Target, an RNase H type-1 domain-containing protein from Trifolieae: MVDIFTSSFSSNSDGTSVSRLIKWNNDNFSCVILNVDGSCLGSPARAGYGGIIRNDSGFYLSGFSSFIRESFDILLAELYAIYQGLTLAKDLDIDELVCYSDSLLCINLIKSLIVKYHIYVVLIQDIKELISQSNITLCHTFRDGNQCVDFLAKLGASSDADLIIHASPPDDIFDLLKSDSFGTFFLRD

Starting binder, a 63-residue minibinder: MSARERRQARAIRRLQRQIDYARKIMRELSERDPDDPEVRILVRAFAPHYDRLRRRLRRLQAR

Modelled complex:
Amino acid sequence: MVDIFTSSFSSNSDGTSVSRLIKWNNDNFSCVILNVDGSCLGSPARAGYGGIIRNDSGFYLSGFSSFIRESFDILLAELYAIYQGLTLAKDLDIDELVCYSDSLLCINLIKSLIVKYHIYVVLIQDIKELISQSNITLCHTFRDGNQCVDFLAKLGASSDADLIIHASPPDDIFDLLKSDSFGTFFLRD
Amino acid sequence: MSARERRQARAIRRLQRQIDYARKIMRELSERDPDDPEVRILVRAFAPHYDRLRRRLRRLQAR
């Protein structure tokens, strides 16, 4: 399909091959990787989120997607993606993990001191507590480097389903997972 | 209890904590000057948030 073949020619790198800068385990950690994403799409707007947990070799461990019925707030979607991904990892007994999010705002909120009057303060506190209970690193990444979680976040936003745990990868992302596992990048040539 | 039931129970407990906190903040704001611009900004943020959380809780409890 042409879209994957020509997906991105963005040159946001320092003149190096873009293929080396954007991938699902962008910093080559040797632990479990959680990639998360939120989405707000459509007219009227709908919000959702998703995420994928893989080992450092790219083997799929679990995934999730969800719709958010009462809000269009992308910040909430991104925060829930992190919270649910960390909760799922804990349910799987994963004690060392790197979480990648494309939301610098979420990462900064989670790393900052508590702000009493932020409407999401309880959710942020719950995320901070999950991080403190395990060896978790929270890293920023660019959205272009993970087509799998983008699909799951959009699946969440476009469905009526509350949180769904995908113990096996949905068929629609199977080829994308194979591409990620071999280190395939989104630029061709 | 099934894994699905455990996740739903966690979600309900989380929502109740969020509702309780939003209610606490709204109570604190109600004791301040209603014409204070900071109070007006915060009420505009927390009141609809509180209403959304309550609707979410009712939906989860109806399942």

The binder's first helix lies along target Y83, T87, D91, V122 and D126. Its second reaches the target loop around R69 and E70, and both meet the loop from K116 to Y120. Below, residues numbered up to 63 are the binder's, and higher numbers are the target's.

All structures and binding effects come from computer models, not measurements. Each step modifies the parent sequence, the best design up to that point.

## Step 1: Positions 7 and 52

R7→F/R52→W is computed to be favorable, and both changes enter the parent sequence. In helix 2, R52 touched only E70, whereas W52 packs against I68, E70, S71 and L76 and hydrogen-bonds to the backbone of R69 and E70. In helix 1, position 7 trades I165 for L163. The salt bridge from R56 to D162 disappears, while R55 gains one to E70. Aromatic rings plausibly suit these partly nonpolar patches, though their contributions cannot be separated.

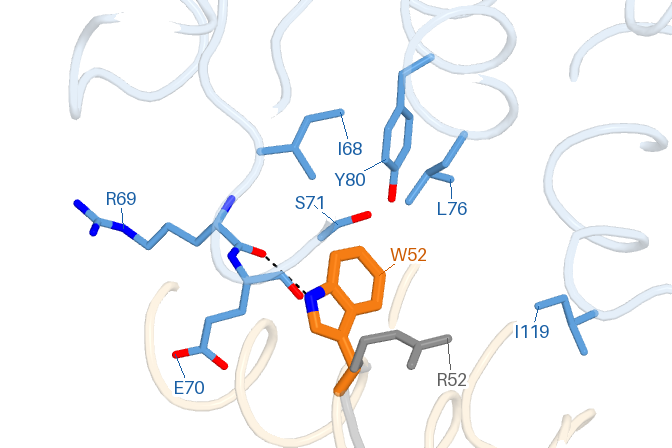
R52→W among target I68, R69, E70, S71 and L76, with the old side chain gray, the new one orange and the target blue. These views use one predicted model apiece and draw its polar contacts as dashes; a bond that most other predictions lack is treated as absent in the text.

## Step 2: Positions 7 and 46

F7→V/F46→L is computed to be strongly unfavorable. V7 fails to reach L163. In helix 2, F46 rested against Y117 and I119, but L46 only grazes I119. Both replacements remain hydrophobic, so lost reach is a likely cost.

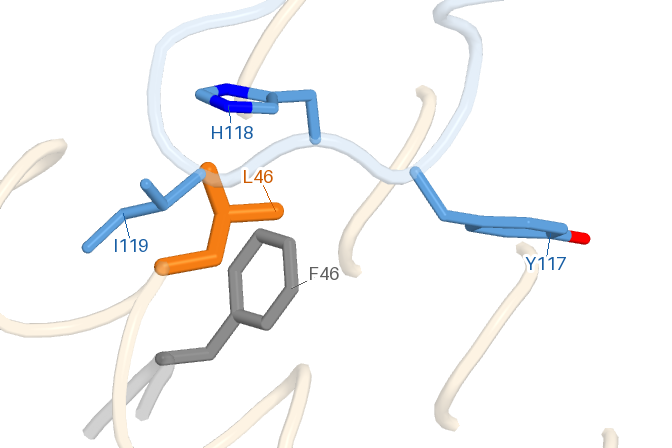
F46→L beside target Y117, H118 and I119.

## Step 3: Positions 17 and 46

For R17→A/F46→V, the computed effect is very unfavorable. Alanine gives up R17's salt bridge to D126 and its packing on V122. The binder adopts a different pose, with V46 against V122 instead of Y117 and I119. Shortening side chains on both helices may remove what held the original arrangement.

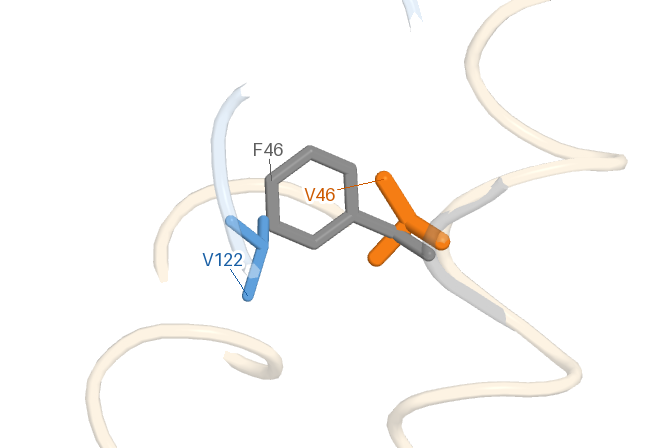
F46→V near target V122, with the old binder overlaid on the new pose.

## Step 4: Positions 7 and 18

F7→W/Q18→N is computed to be roughly neutral, so the parent sequence stays. Tryptophan takes over the contact with L163, and the shorter amide at 18 still meets V122. Similar chemistry appears to do a similar job at both positions.

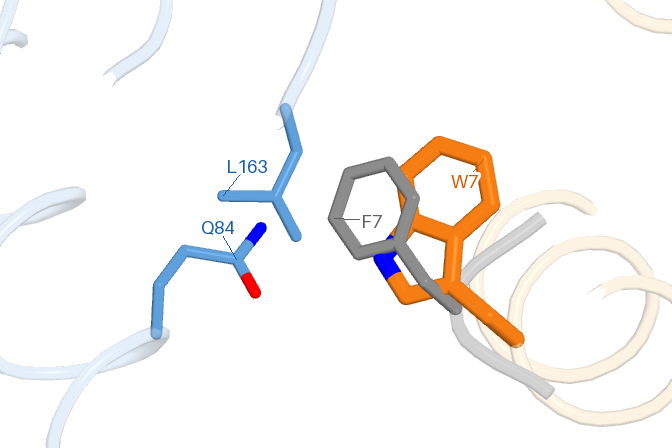
F7→W beside target Q84 and L163.

## Step 5: Positions 49 and 52

H49→V/W52→R is computed to be highly unfavorable. The model cannot place this variant reliably, so its contacts are unknown. The changes remove two helix 2 rings: H49, which packed on I119 and Y120 and bonded to the I119 backbone, and the broadly engaged W52. Either loss could matter.

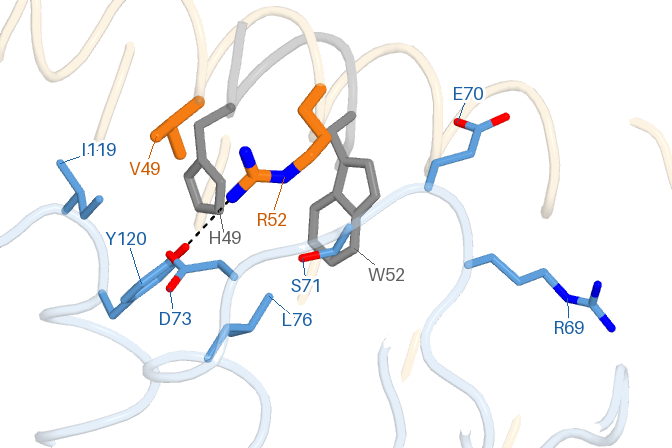
W52→R and H49→V with target R69, E70, L76, I119 and Y120.

## Step 6: Positions 42 and 49

The pair L42→H/H49→Y is computed to be favorable and is carried forward. H42 meets Y117, as leucine did. Y49 keeps the packing on I119 and Y120 but lacks histidine's backbone hydrogen bond. Elsewhere, F7 adds I165 and L29 reaches Y117. A larger ring at 49 may fit this surface better, but the gain could equally come from H42.

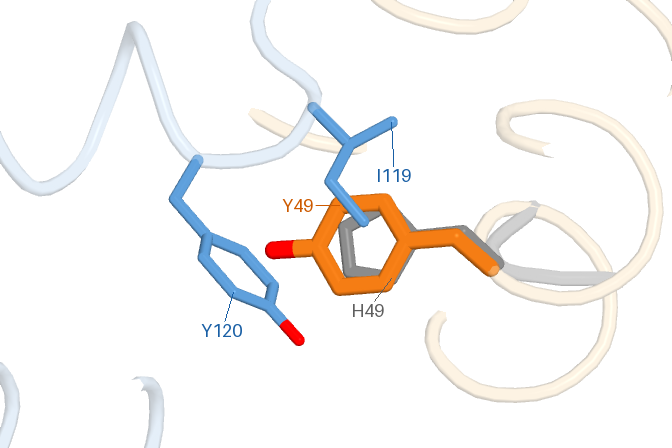
H49→Y against target I119 and Y120.

## Step 7: Positions 14, 18 and 21

R14→K/Q18→M/Y21→W is computed to be markedly unfavorable, and no dependable pose emerges. In the parent sequence, these helix 1 residues form a strip: R14 on Y83, Q18 on V122, and Y21 on V121 and V122, with a hydrogen bond to the K116 backbone. Tryptophan lacks tyrosine's hydroxyl and might not reproduce that bond, though any of the three changes could be responsible.

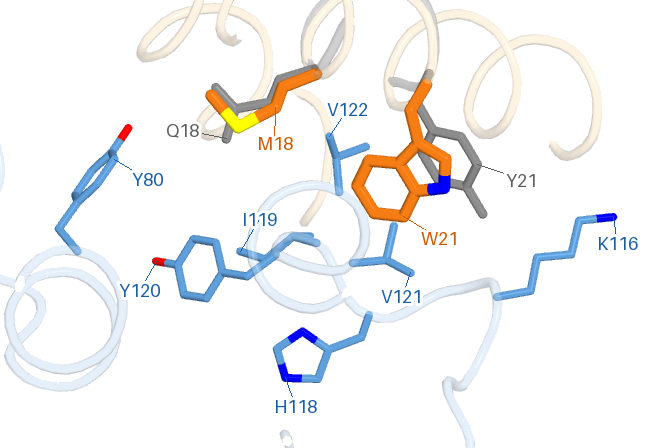
Y21→W and Q18→M, overlaid on the earlier pose near target K116, V121 and V122.

## Step 8: Positions 18 and 21

With Q18→D/Y21→R, the result is computed to be strongly unfavorable. Both positions still touch V122, but R21 loses tyrosine's packing on V121 and its bond to the K116 backbone. I25 also leaves K116, and W52 leaves S71. A flexible, charged chain is probably a poor substitute for a ring lying on two valines.

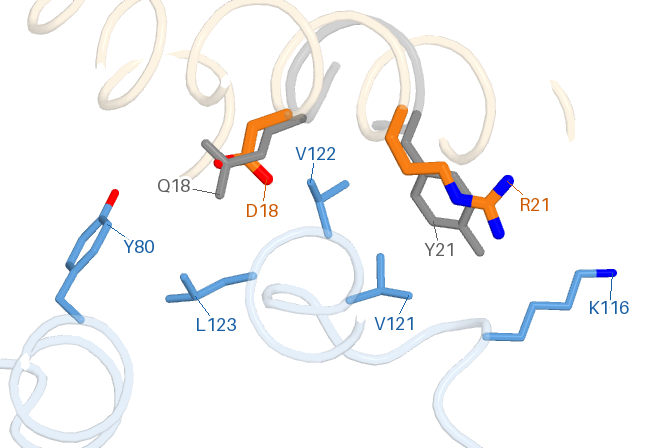
Y21→R and Q18→D near target K116, V121 and V122.

## Step 9: Positions 6, 18 and 56

R6→K/Q18→D/R56→Q is computed to be favorable, and all three join the parent sequence. K6 forms a salt bridge with D91, which R6 only brushed. D18 retains V122, while position 56 stays marginal but sheds a positive charge near R69. R14 gains a hydrogen bond to Y80 and packing on L123, and R17 slips off V122. The new charge pair may help. Since D18 is tolerated here, Y21→R becomes the likelier problem in step 8.

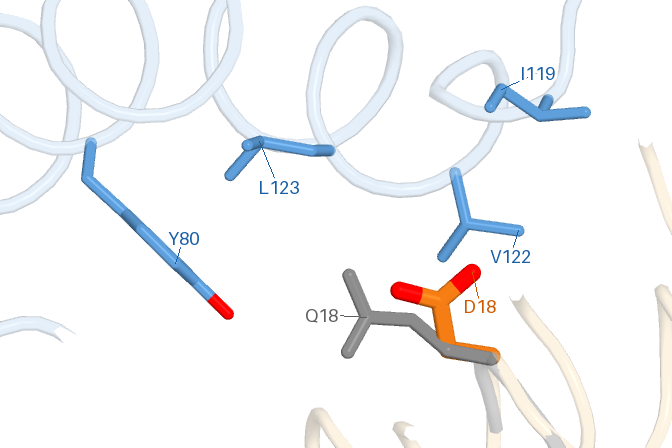
Q18→D near target Y80, V122 and L123.

## Step 10: Positions 7 and 17

F7→V/R17→E is computed to be very unfavorable. Valine abandons L163 and I165, and glutamate replaces the D126 salt bridge with potential repulsion between acids. The pose shifts, separating K6 from D91, R14 from Y80 and D18 from V122. Helix 1 seems to have lost two supports at once.

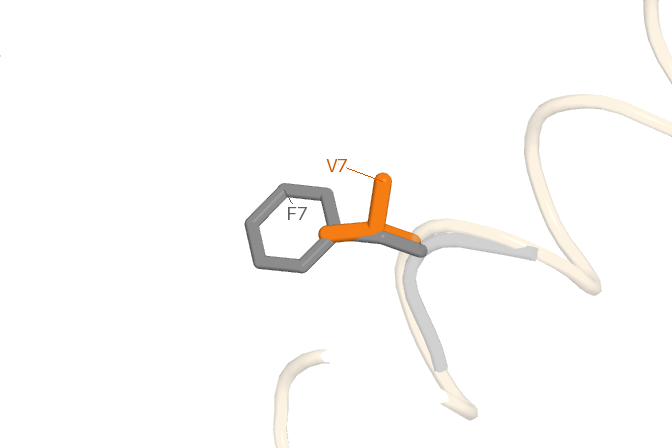
F7→V, with the old binder overlaid on the new pose and no target residue close enough to draw.

## Step 11: Positions 10, 17 and 45

The combination R10→Y/R17→I/A45→L is computed to be highly unfavorable. Y10 keeps T87 but exchanges the D91 salt bridge for a hydrogen bond. I17 cannot pair with D126, and L45, like alanine, hardly engages the target. Y49 and W52 gain packing on F72, and W52 on Y80, while R14, D18 and I25 lose contacts. The added packing apparently cannot repay the lost charge pairs.

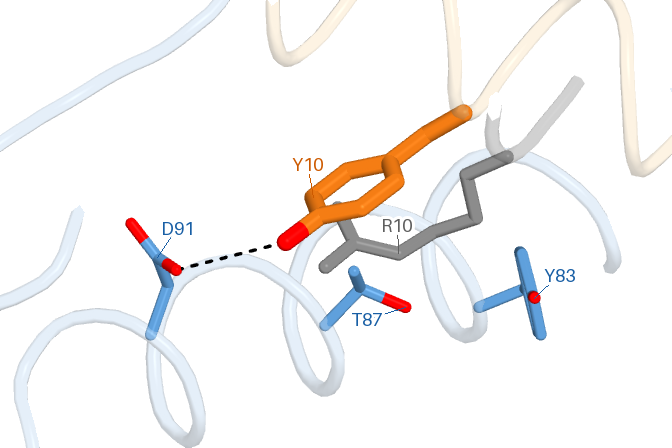
R10→Y beside target Y83, T87 and D91.

## Step 12: Positions 11 and 46

A11→E/F46→Q is computed to make little difference and is not kept. Where alanine had no lasting contact, E11 packs on Y80 and hydrogen-bonds to it. Q46 retains only I119 from phenylalanine's patch of Y117, H118 and I119, and W52 loses its bond to the E70 backbone. Gains may offset losses, or position 46 may simply tolerate glutamine.

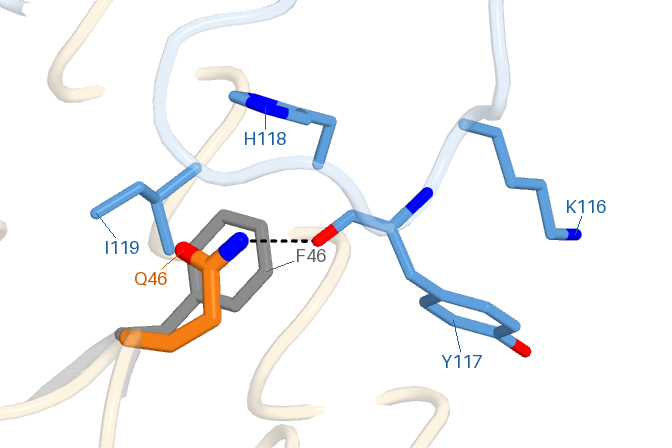
F46→Q beside target Y117, H118 and I119.

## Step 13: Positions 46 and 49

F46→K/Y49→W is computed to be sharply unfavorable, with no trustworthy placement of the binder. The original rings together covered Y117 through Y120. Lysine brings charge to that largely nonpolar surface, and tryptophan may be too bulky, but these explanations remain guesses without a pose.

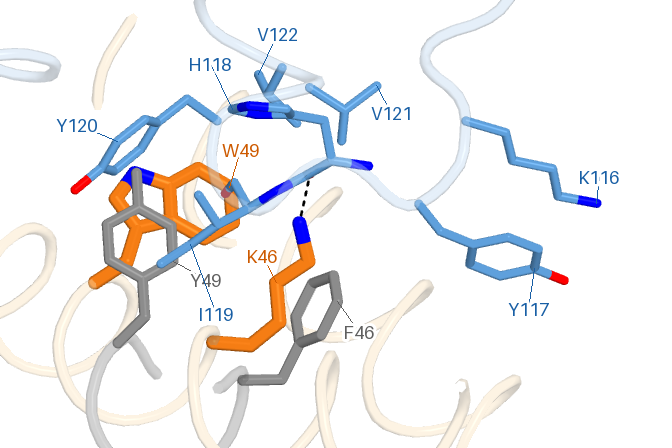
F46→K and Y49→W by the target loop from K116 to Y120.

## Step 14: Positions 17, 46 and 49

For R17→L/F46→S/Y49→L, the computed outcome is strongly unfavorable. The binder's position is again uncertain. The changes remove the charge that paired with D126 and both rings that met I119, plausibly weakening both helices' hold.

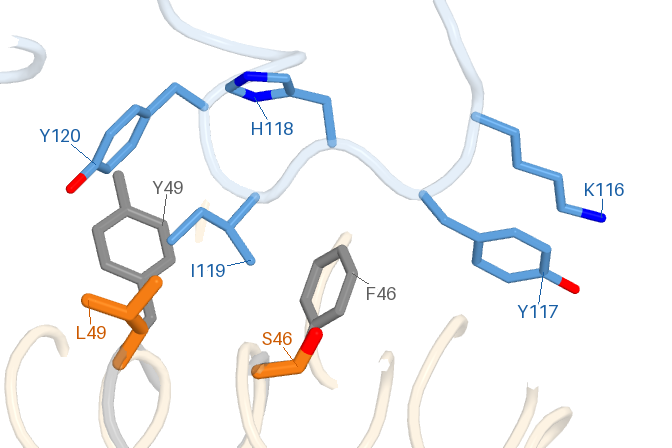
Y49→L and F46→S, overlaid on the earlier pose near target Y117, I119 and Y120.

## Step 15: Positions 28 and 46

E28→A/F46→D is computed to be very unfavorable. A28, in helix 1, loses the salt bridge to K116, and D46 leaves Y117 and H118 and scarcely reaches I119. K6 loses D91, R14 loses L123, and Y21 loses its backbone bond. A short acid likely suits this patch poorly, although the missing salt bridge may matter as much.

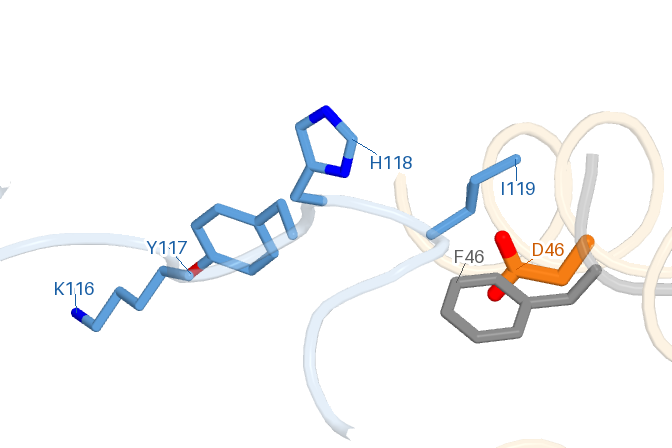
F46→D near target K116, Y117, H118 and I119.

## What the predictions favor

The best design comes from step 9 and carries R6→K/R7→F/Q18→D/L42→H/H49→Y/R52→W/R56→Q. It is predicted to bind far better than the starting binder, with a confidently modelled interface.

Final sequence: MSAREKFQARAIRRLQRDIDYARKIMRELSERDPDDPEVRIHVRAFAPYYDWLRRQLRRLQAR

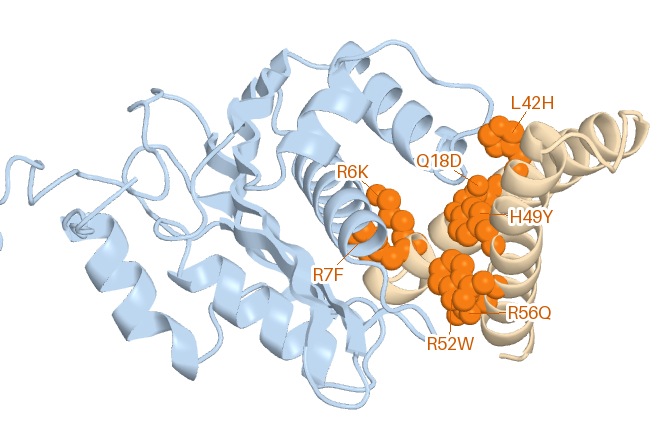
The final complex, with the target pale blue, the binder pale orange and the changed side chains as orange spheres.

The predictions favor aromatic packing supported by complementary charges, though every position was tested alongside others. Position 7 suits phenylalanine or tryptophan against L163, and W52 covers the patch from I68 to L76. Tyrosine is favored at 21, against V121, V122 and the K116 backbone, and at 49, against I119 and Y120. H42 and F46 meet Y117, with glutamine a possible alternative at 46 when E11 is present.

The favored charge pairs are K6 and R10 with D91, R17 with D126, E28 with K116, and R55 with E70. R14 links Y80, Y83 and L123, while position 18 accepts glutamine, asparagine or aspartate.

The models argue against valine at 7, replacing R17 or Y21, short or charged residues at 46, and valine, leucine or tryptophan at 49. Above all, they discourage trading away an established salt bridge or ring contact merely to add a hydrophobic side chain.